The target was a PRC-barrel domain-containing protein from Archaea.

Target sequence: MNTDEERYEELFGKLVVNNYGRAIGLLEKLYIDRQTGMIKFLGVRLNNDAPEEIVSMFSVDDEGMLLVPKEYVLSMRDFVIIRTPRPEE

Starting minibinder: MTKEEQYEKEAKQNVGTSIIIYDKYGKKAMEQFLEVMREQIPREEDIKNTKEVIKELKKKLKKSKDKKQIKIIKALIKINKKELKKLQ

In silico complex, binder last:
């Protein structure tokens, strides 16, 4: 039986989309909480046209990866869908 | 930007993403994508969004020259029309 970590690793290189249909980037890394051993963030390599309003919601690491907290993941079946607040105006 | 303009802009984004998902991951994955999206919005908004997506798909169909893309767009229109009937 695959662990959560193994399931996400199978999705490296797969599309990350928000819940309003915007393609954000590709899943590339996992960040593990050293104290719990659980996944804390997904590292997403941004598309060139990634929307600024979505990018600004999250931190970026030293490598330029968007850090998406694991609790924002809605689905990880064939690709990753994340929840983001609806952009205003 | 008006609310209608916002729906149109979002529909263009959704259509682009839907074509990518269908092309790369297939029909089943695209249907799962729609299921997740629908769970996040009220029924009335889902109806409006679906109508705009169908409108945008029809526009793209008229402009497309690629046989594979045409096939995908036609399939997406059928899927979205079916979902719209369920919502109404």
């Amino acid at each position: 039986m695959n662990t959560d970590e193994e399931r996400y690793e199978e999705l490296f290189g797969k599309l990350v989309v928000n819940n309003y249909g915007r393609a954000i980037g590709l899943l590339e890394k996992l960040y593990i909480d050293r104290q719990t051993g659980m996944i804390k963030f997904l590292g997403v390599r941004l598309n060139n046209d990634a929307p600024e309003e979505i990018v600004s919601m999250f931190s970026v690491d030293d490598e330029g990866m968007l850090l998406v907290p694991k609790e924002y993941v809605l689905s990880m079946r064939d690709f990753v869908i994340i929840r983001t607040p609806r952009p205003e105006e | 930007m008006t609310k209608e303009e916002q729906y149109e802009k979002e529909a263009k984004q959704n259509v682009g993403t839907s074509i990518i998902i269908y092309d790369k991951y297939g029909k089943k994955a695209m249907e799962q994508f729609l299921e997740v999206m629908r769970e996040q919005i009220p029924r009335e908004e889902d109806i409006k969004n679906t109508k705009e997506v169908i409108k945008e798909l029809k526009k793209k169909l008229k402009k497309s020259k690629d046989k594979k893309q045409i096939k995908i767009i036609k399939a997406l229109i059928k899927i979205n029309k079916k979902e719209l009937k369920k919502l109404q």

All structures and binding effects described here were computed rather than measured.

## Variant 1: T2S

Relative to the starting design, the first template, T2S gave an equivalent binder in the predictions. Binder position 2 lay in a loop, where neither threonine nor serine kept in contact with the target. The edit was not kept.

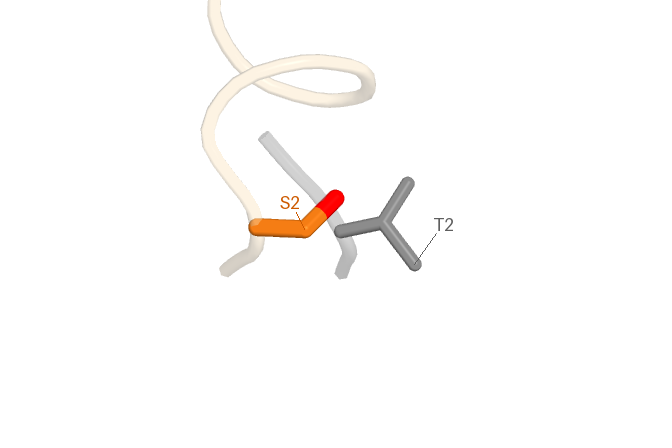
The T2S site, with no target residue near enough to draw; close-ups show old side chains in gray, new ones in orange and target residues in blue. Throughout, dashed lines are the polar contacts of just the one model drawn; the text counts only contacts that most of the models share.

## Variant 2: I21G+Y25H+Q32N

I21G+Y25H+Q32N was predicted to bind far more weakly than the template and was dropped. In helix 1, the binder's Ile21 and Tyr25 had rested against target Phe79, with Tyr25 also touching Lys14 and hydrogen-bonding to the Leu15 backbone. In helix 2, Gln32 had met target Arg77. The variant could not be placed reliably. Smaller residues probably left gaps, but no single edit could be blamed.

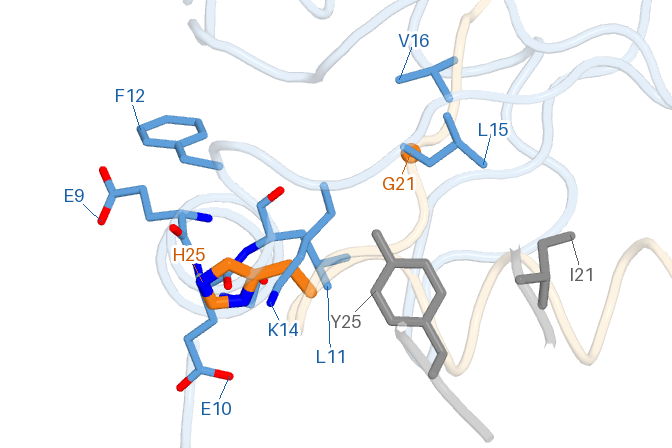
Y25H and I21G laid onto the template's pose, with target residues including Lys14, Leu15 and Val16.

## Variant 3: V36S

The predicted effect of V36S on binding was a reduction, so the template stayed. Val36, in binder helix 2, had sat against target Leu74 and Ile81, and with serine the binding pose became uncertain. A small polar side chain was presumably a poor cover for this hydrophobic patch.

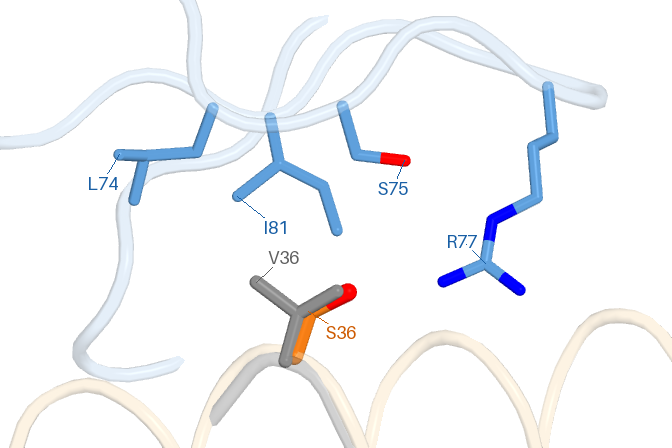
V36S beside target Leu74, Ser75, Arg77 and Ile81.

## Variant 4: E10Y+T17Y+M37F

E10Y+T17Y+M37F against the template: a large predicted advantage to the template. Binder Glu10 had formed a salt bridge with target Arg86, Thr17 had touched Val17 and hydrogen-bonded to the Gly21 backbone, and Met37 had covered the Asn19–Gly21 loop. No dependable pose emerged. The lost charge or crowding by aromatic rings could have been responsible.

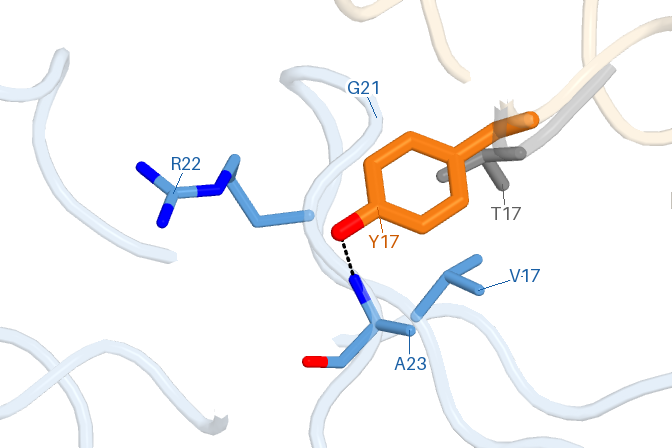
T17Y near target Val17, Gly21, Arg22 and Ala23.

## Variant 5: I41N

I41N made a much better predicted binder and became the template. Ile41, in the loop after binder helix 2, had only grazed target Tyr20, whereas asparagine hydrogen-bonded to the backbone of target Asn19. Binder Ala29 also gained contact with target Phe79, and Phe33 with Gly21. The short amide seemed to anchor the binder to the target's loop and help helix 2 settle.

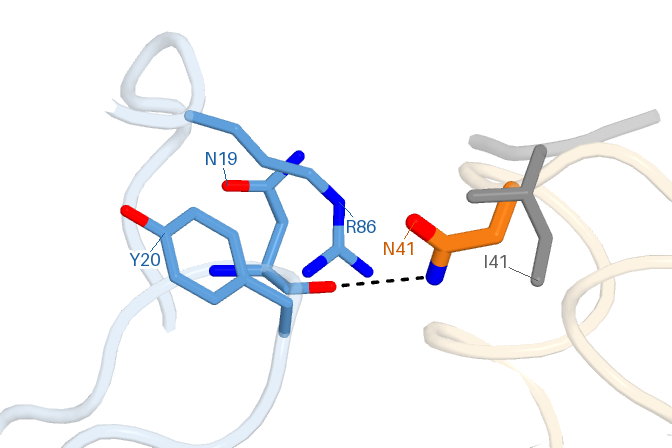
I41N with target Asn19, Tyr20 and Arg86.

## Variant 6: T17P

T17P was modelled as binding far more weakly than the template and was discarded. The binder's Thr17 had lain against target Val17 and Gly21, hydrogen-bonding to the latter's backbone. The proline variant had no well-defined placement. Proline lacks both a hydroxyl and a backbone NH, so it probably removed that bond and distorted helix 1.

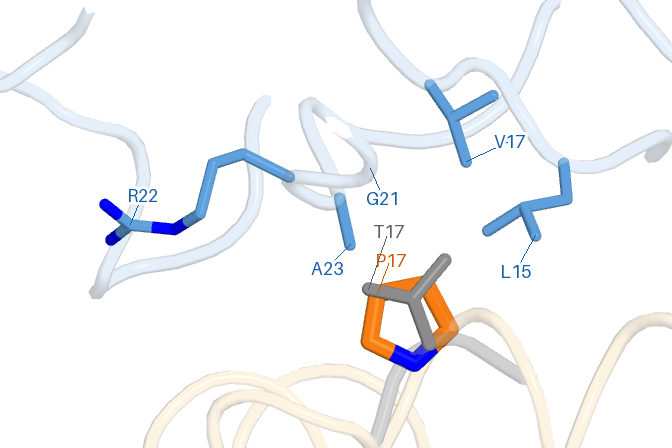
T17P facing target Leu15, Val17 and Gly21–Ala23.

## Variant 7: G16A+I20L+F33Q

The computed effect of G16A+I20L+F33Q was an improvement, and this variant became the template. In binder helix 1, position 16 still had no lasting target contact, and Leu20 brushed target Leu15 as isoleucine had. In helix 2, Phe33 had touched target Val17, Gly21, Phe79 and Ile81. Gln33 kept Ile81 and hydrogen-bonded to the Asn18 backbone.

Binder Asn14 and Thr17 also gained hydrogen bonds to the backbones of target Tyr20 and Ala23, respectively. Alanine and leucine favor helices more than the residues they replaced, which may have helped, but the edits' contributions could not be separated.

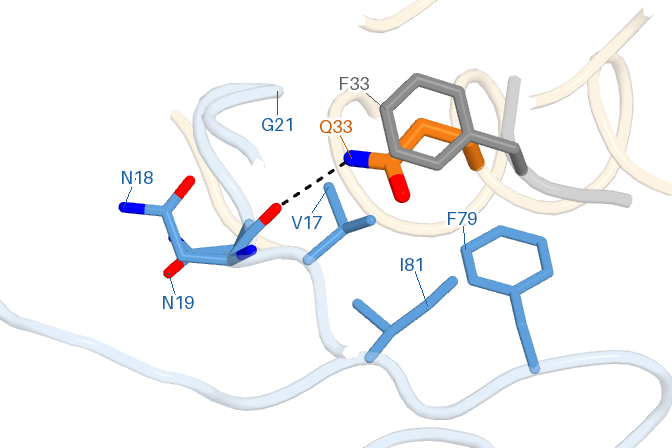
F33Q among target Val17, Asn18, Asn19, Gly21, Phe79 and Ile81.

## Variant 8: E10D+Q13D+Y25Q

With E10D+Q13D+Y25Q, the predicted advantage lay heavily with the template, which was retained. Binder Glu10 had paired with target Arg86, and Gln13 had hydrogen-bonded to Arg22. Tyr25 had spanned target Lys14, Leu15, Asp78 and Phe79. The variant's pose was unresolved. Aspartates might suit arginines by charge, but they are short and form helices poorly, and glutamine could hardly replace the tyrosine ring.

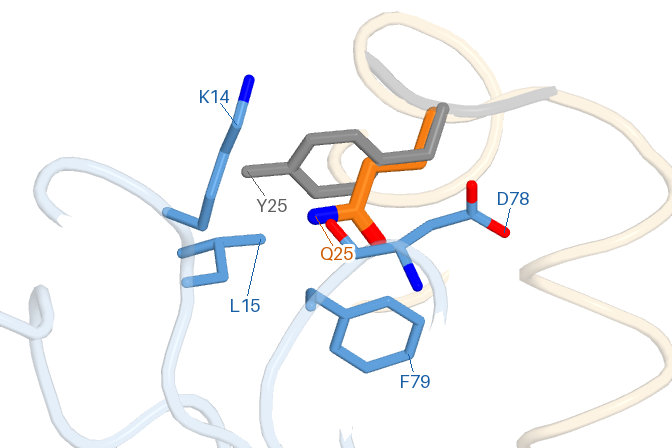
Y25Q laid onto the template's pose, near target Lys14, Leu15, Asp78 and Phe79.

## Variant 9: Q13W+Q33L+M37E

Q13W+Q33L+M37E gave a much poorer predicted binder than the template and was dropped. Binder Trp13 lost glutamine's hold on target Arg22 and only skimmed Tyr20. Leu33 kept Ile81 but lost the Asn18 hydrogen bond. Glu37 gave up methionine's contact with Tyr20 and scarcely reached Asn19.

Target Arg77 gained a salt bridge with binder Glu35 but lost its hydrogen bond with Gln32. The new ion pair apparently did not offset the looser grip on the target's Asn18–Arg22 stretch.

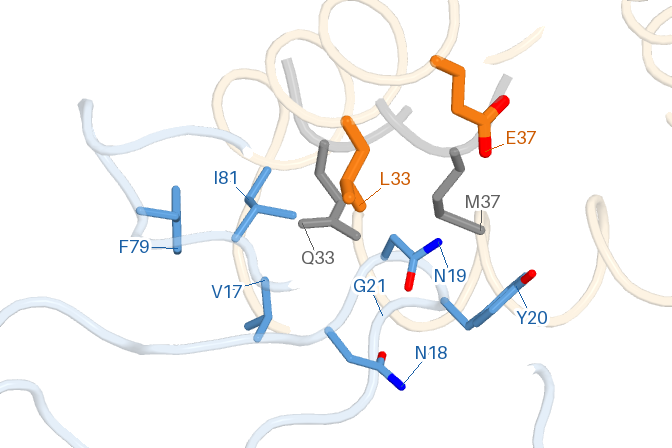
Q33L and M37E beside target Val17–Gly21, Phe79 and Ile81.

## Variant 10: L20K

L20K was expected to bind far more weakly than the template and was not kept. The binder's Leu20 had made only glancing contact with target Leu15, yet lysine left the pose uncertain. So light a contact did not explain the loss. The charge may have been unwelcome near that leucine or disturbed the binder's own packing.

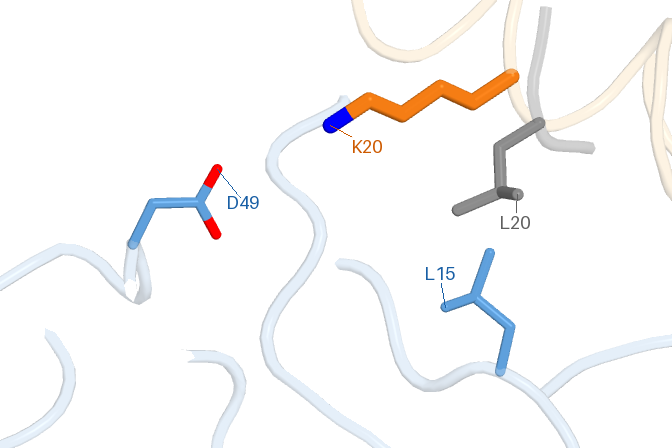
L20K with target Leu15 and Asp49.

## Variant 11: Q33L

The predicted effect of Q33L alone was roughly neutral, and the template kept Gln33. Leucine lost the hydrogen bond to target Asn18 but touched Val17 as well as Ile81. Binder Met37 gained contact with target Asn19, while the Thr17 contact with target Gly21 and the Gln32 hydrogen bond to target Arg77 disappeared.

Nonpolar contact appeared to make up for the lost bonds. This suggested that variant 9 had suffered from Q13W, M37E or the combination.

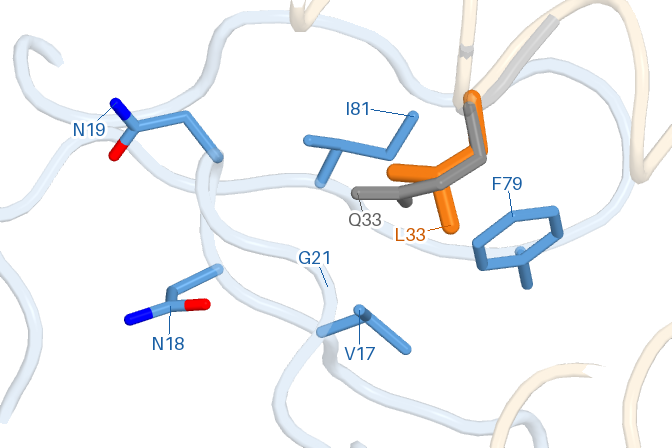
Q33L among target Val17, Asn18, Asn19, Gly21, Phe79 and Ile81.

## Variant 12: Q6K

Q6K and the template were about tied in predicted binding, so the template stood. Neither side chain at this early position in binder helix 1 engaged the target consistently, which probably explained why the added charge mattered little.

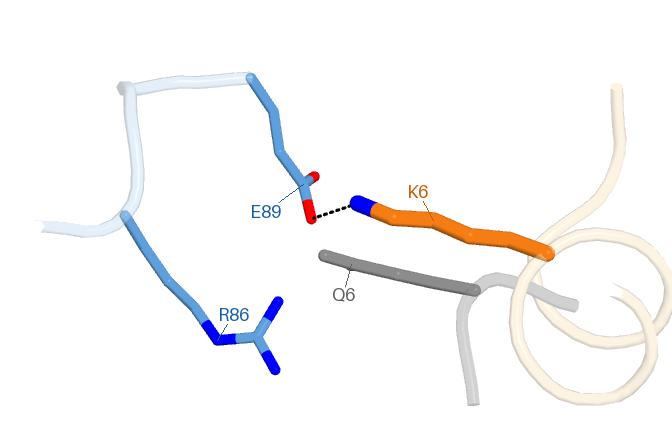
Q6K with target Arg86 and Glu89.

## Variant 13: E10P+Q32I+E45A

E10P+Q32I+E45A made a far poorer binder than the template in the predictions and was discarded. Binder Glu10 and Glu45, in helices 1 and 3, had both formed salt bridges with target Arg86, and Gln32 had hydrogen-bonded to Arg77. The variant found no trustworthy pose. None of the new side chains could make those bonds, and proline may also have disrupted helix 1.

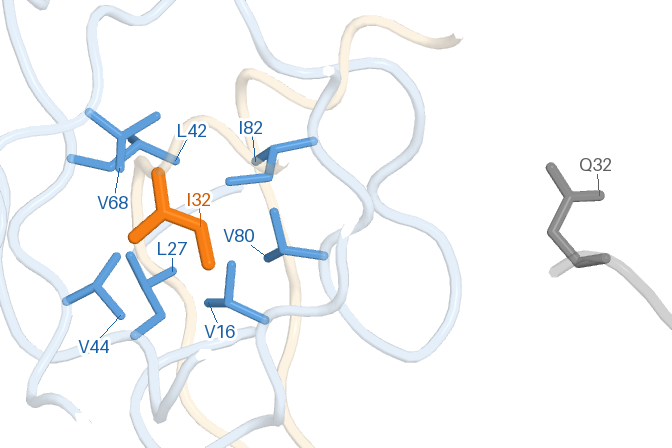
Q32I laid onto the template's pose, with target residues including Val16, Val80 and Ile82.

## Variant 14: Q13M+L20Y+N41Q

Q13M+L20Y+N41Q was computed to bind much more weakly than the template and was dropped. Binder Met13 still lay along target Arg22, but without a hydrogen bond. Tyr20 and Ile21 of the binder made firmer contact with target Leu15. Gln41 kept touching target Tyr20 but lost asparagine's hydrogen bonds to the Asn19 backbone and side chain.

Binder Thr17 and Gln32 also lost hydrogen bonds, to target Ala23 and Arg77. Given variant 5, the longer amide at position 41 was a plausible contributor, though it was not tested alone.

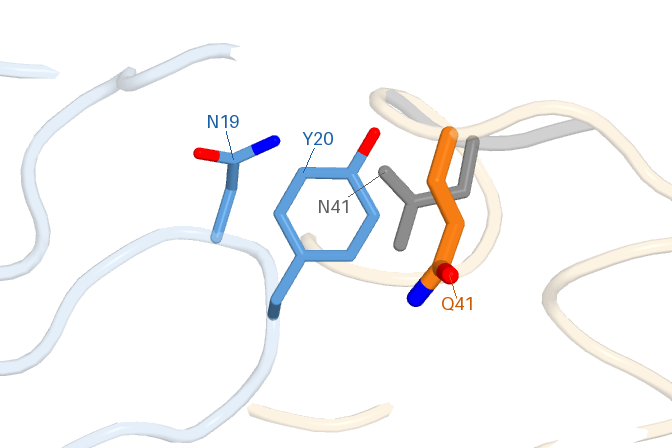
N41Q beside target Asn19 and Tyr20.

## Variant 15: I21M+Q32K+Q40R

The modelled effect of I21M+Q32K+Q40R was a large reduction in binding, leaving the template unchanged. Binder Ile21 had contacted target Phe79, Gln32 had bonded to Arg77, and Gln40 had rested against Asn19 and Leu74. The variant's placement was unreliable. New positive charges, especially lysine facing Arg77, may have been repelled, though the edits were not separated.

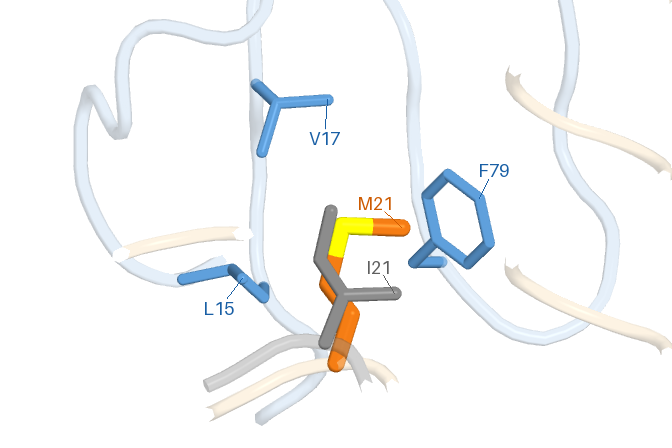
I21M near target Leu15, Val17 and Phe79.

## Variant 16: Q13D+I21T+E45K

Q13D+I21T+E45K against the template: a wide predicted margin for the template. The edits replaced the binder's partners for target Arg22, Phe79 and Arg86, respectively, and no convincing pose resulted. Aspartate shortened the reach, threonine offered less nonpolar surface, and lysine put a like charge where a salt bridge had been. Any of these could have contributed.

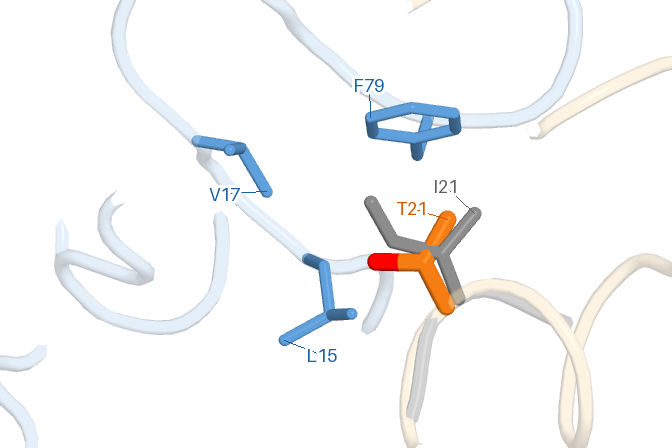
I21T laid onto the template's pose, near target Leu15, Val17 and Phe79.

## Final design

The best design was variant 7, carrying G16A+I20L+F33Q+I41N. It had a confidently modelled interface and was predicted to bind far better than the starting design.

Final sequence: MTKEEQYEKEAKQNVATSILIYDKYGKKAMEQQLEVMREQNPREEDIKNTKEVIKELKKKLKKSKDKKQIKIIKALIKINKKELKKLQ

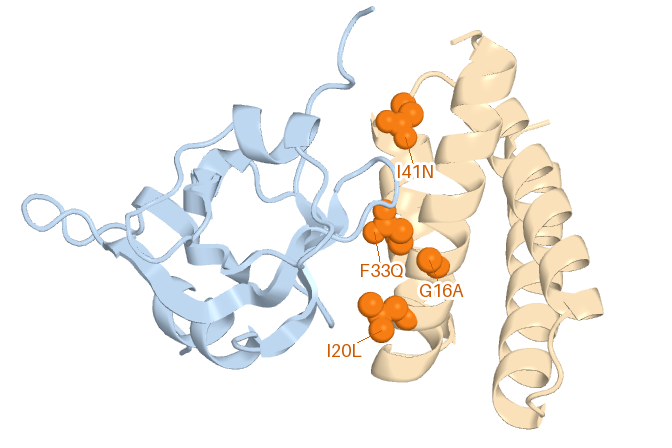
The final complex, with the target in pale blue, the binder in pale orange and the side chains changed from the start as orange spheres.

## What the predictions favored

Single edits gave the clearest guidance. The predictions favored asparagine at binder position 41 to hydrogen-bond with target Asn19, and threonine at 17 against the target backbone around Gly21. They also favored nonpolar side chains at 36, over target Leu74 and Ile81, and at 20, near Leu15. Position 33 accepted glutamine or leucine, and the edits at 2 and 6 made little difference.

Other preferences rested on contacts and combined edits, and were less certain. Binder Ile21 and Tyr25 covered target Phe79, Met37 met Tyr20, and Gln40 lay against Asn19 and Leu74. The target's arginines appeared to suit long polar or acidic partners: Gln13 for Arg22, Gln32 for Arg77, and Glu10 and Glu45 for Arg86.

The predictions argued against proline at binder position 17, lysine at 20 and serine at 36. More tentatively, they disfavored shrinking the side chains over target Phe79, replacing Asn41, and placing positive charges opposite the target's arginines.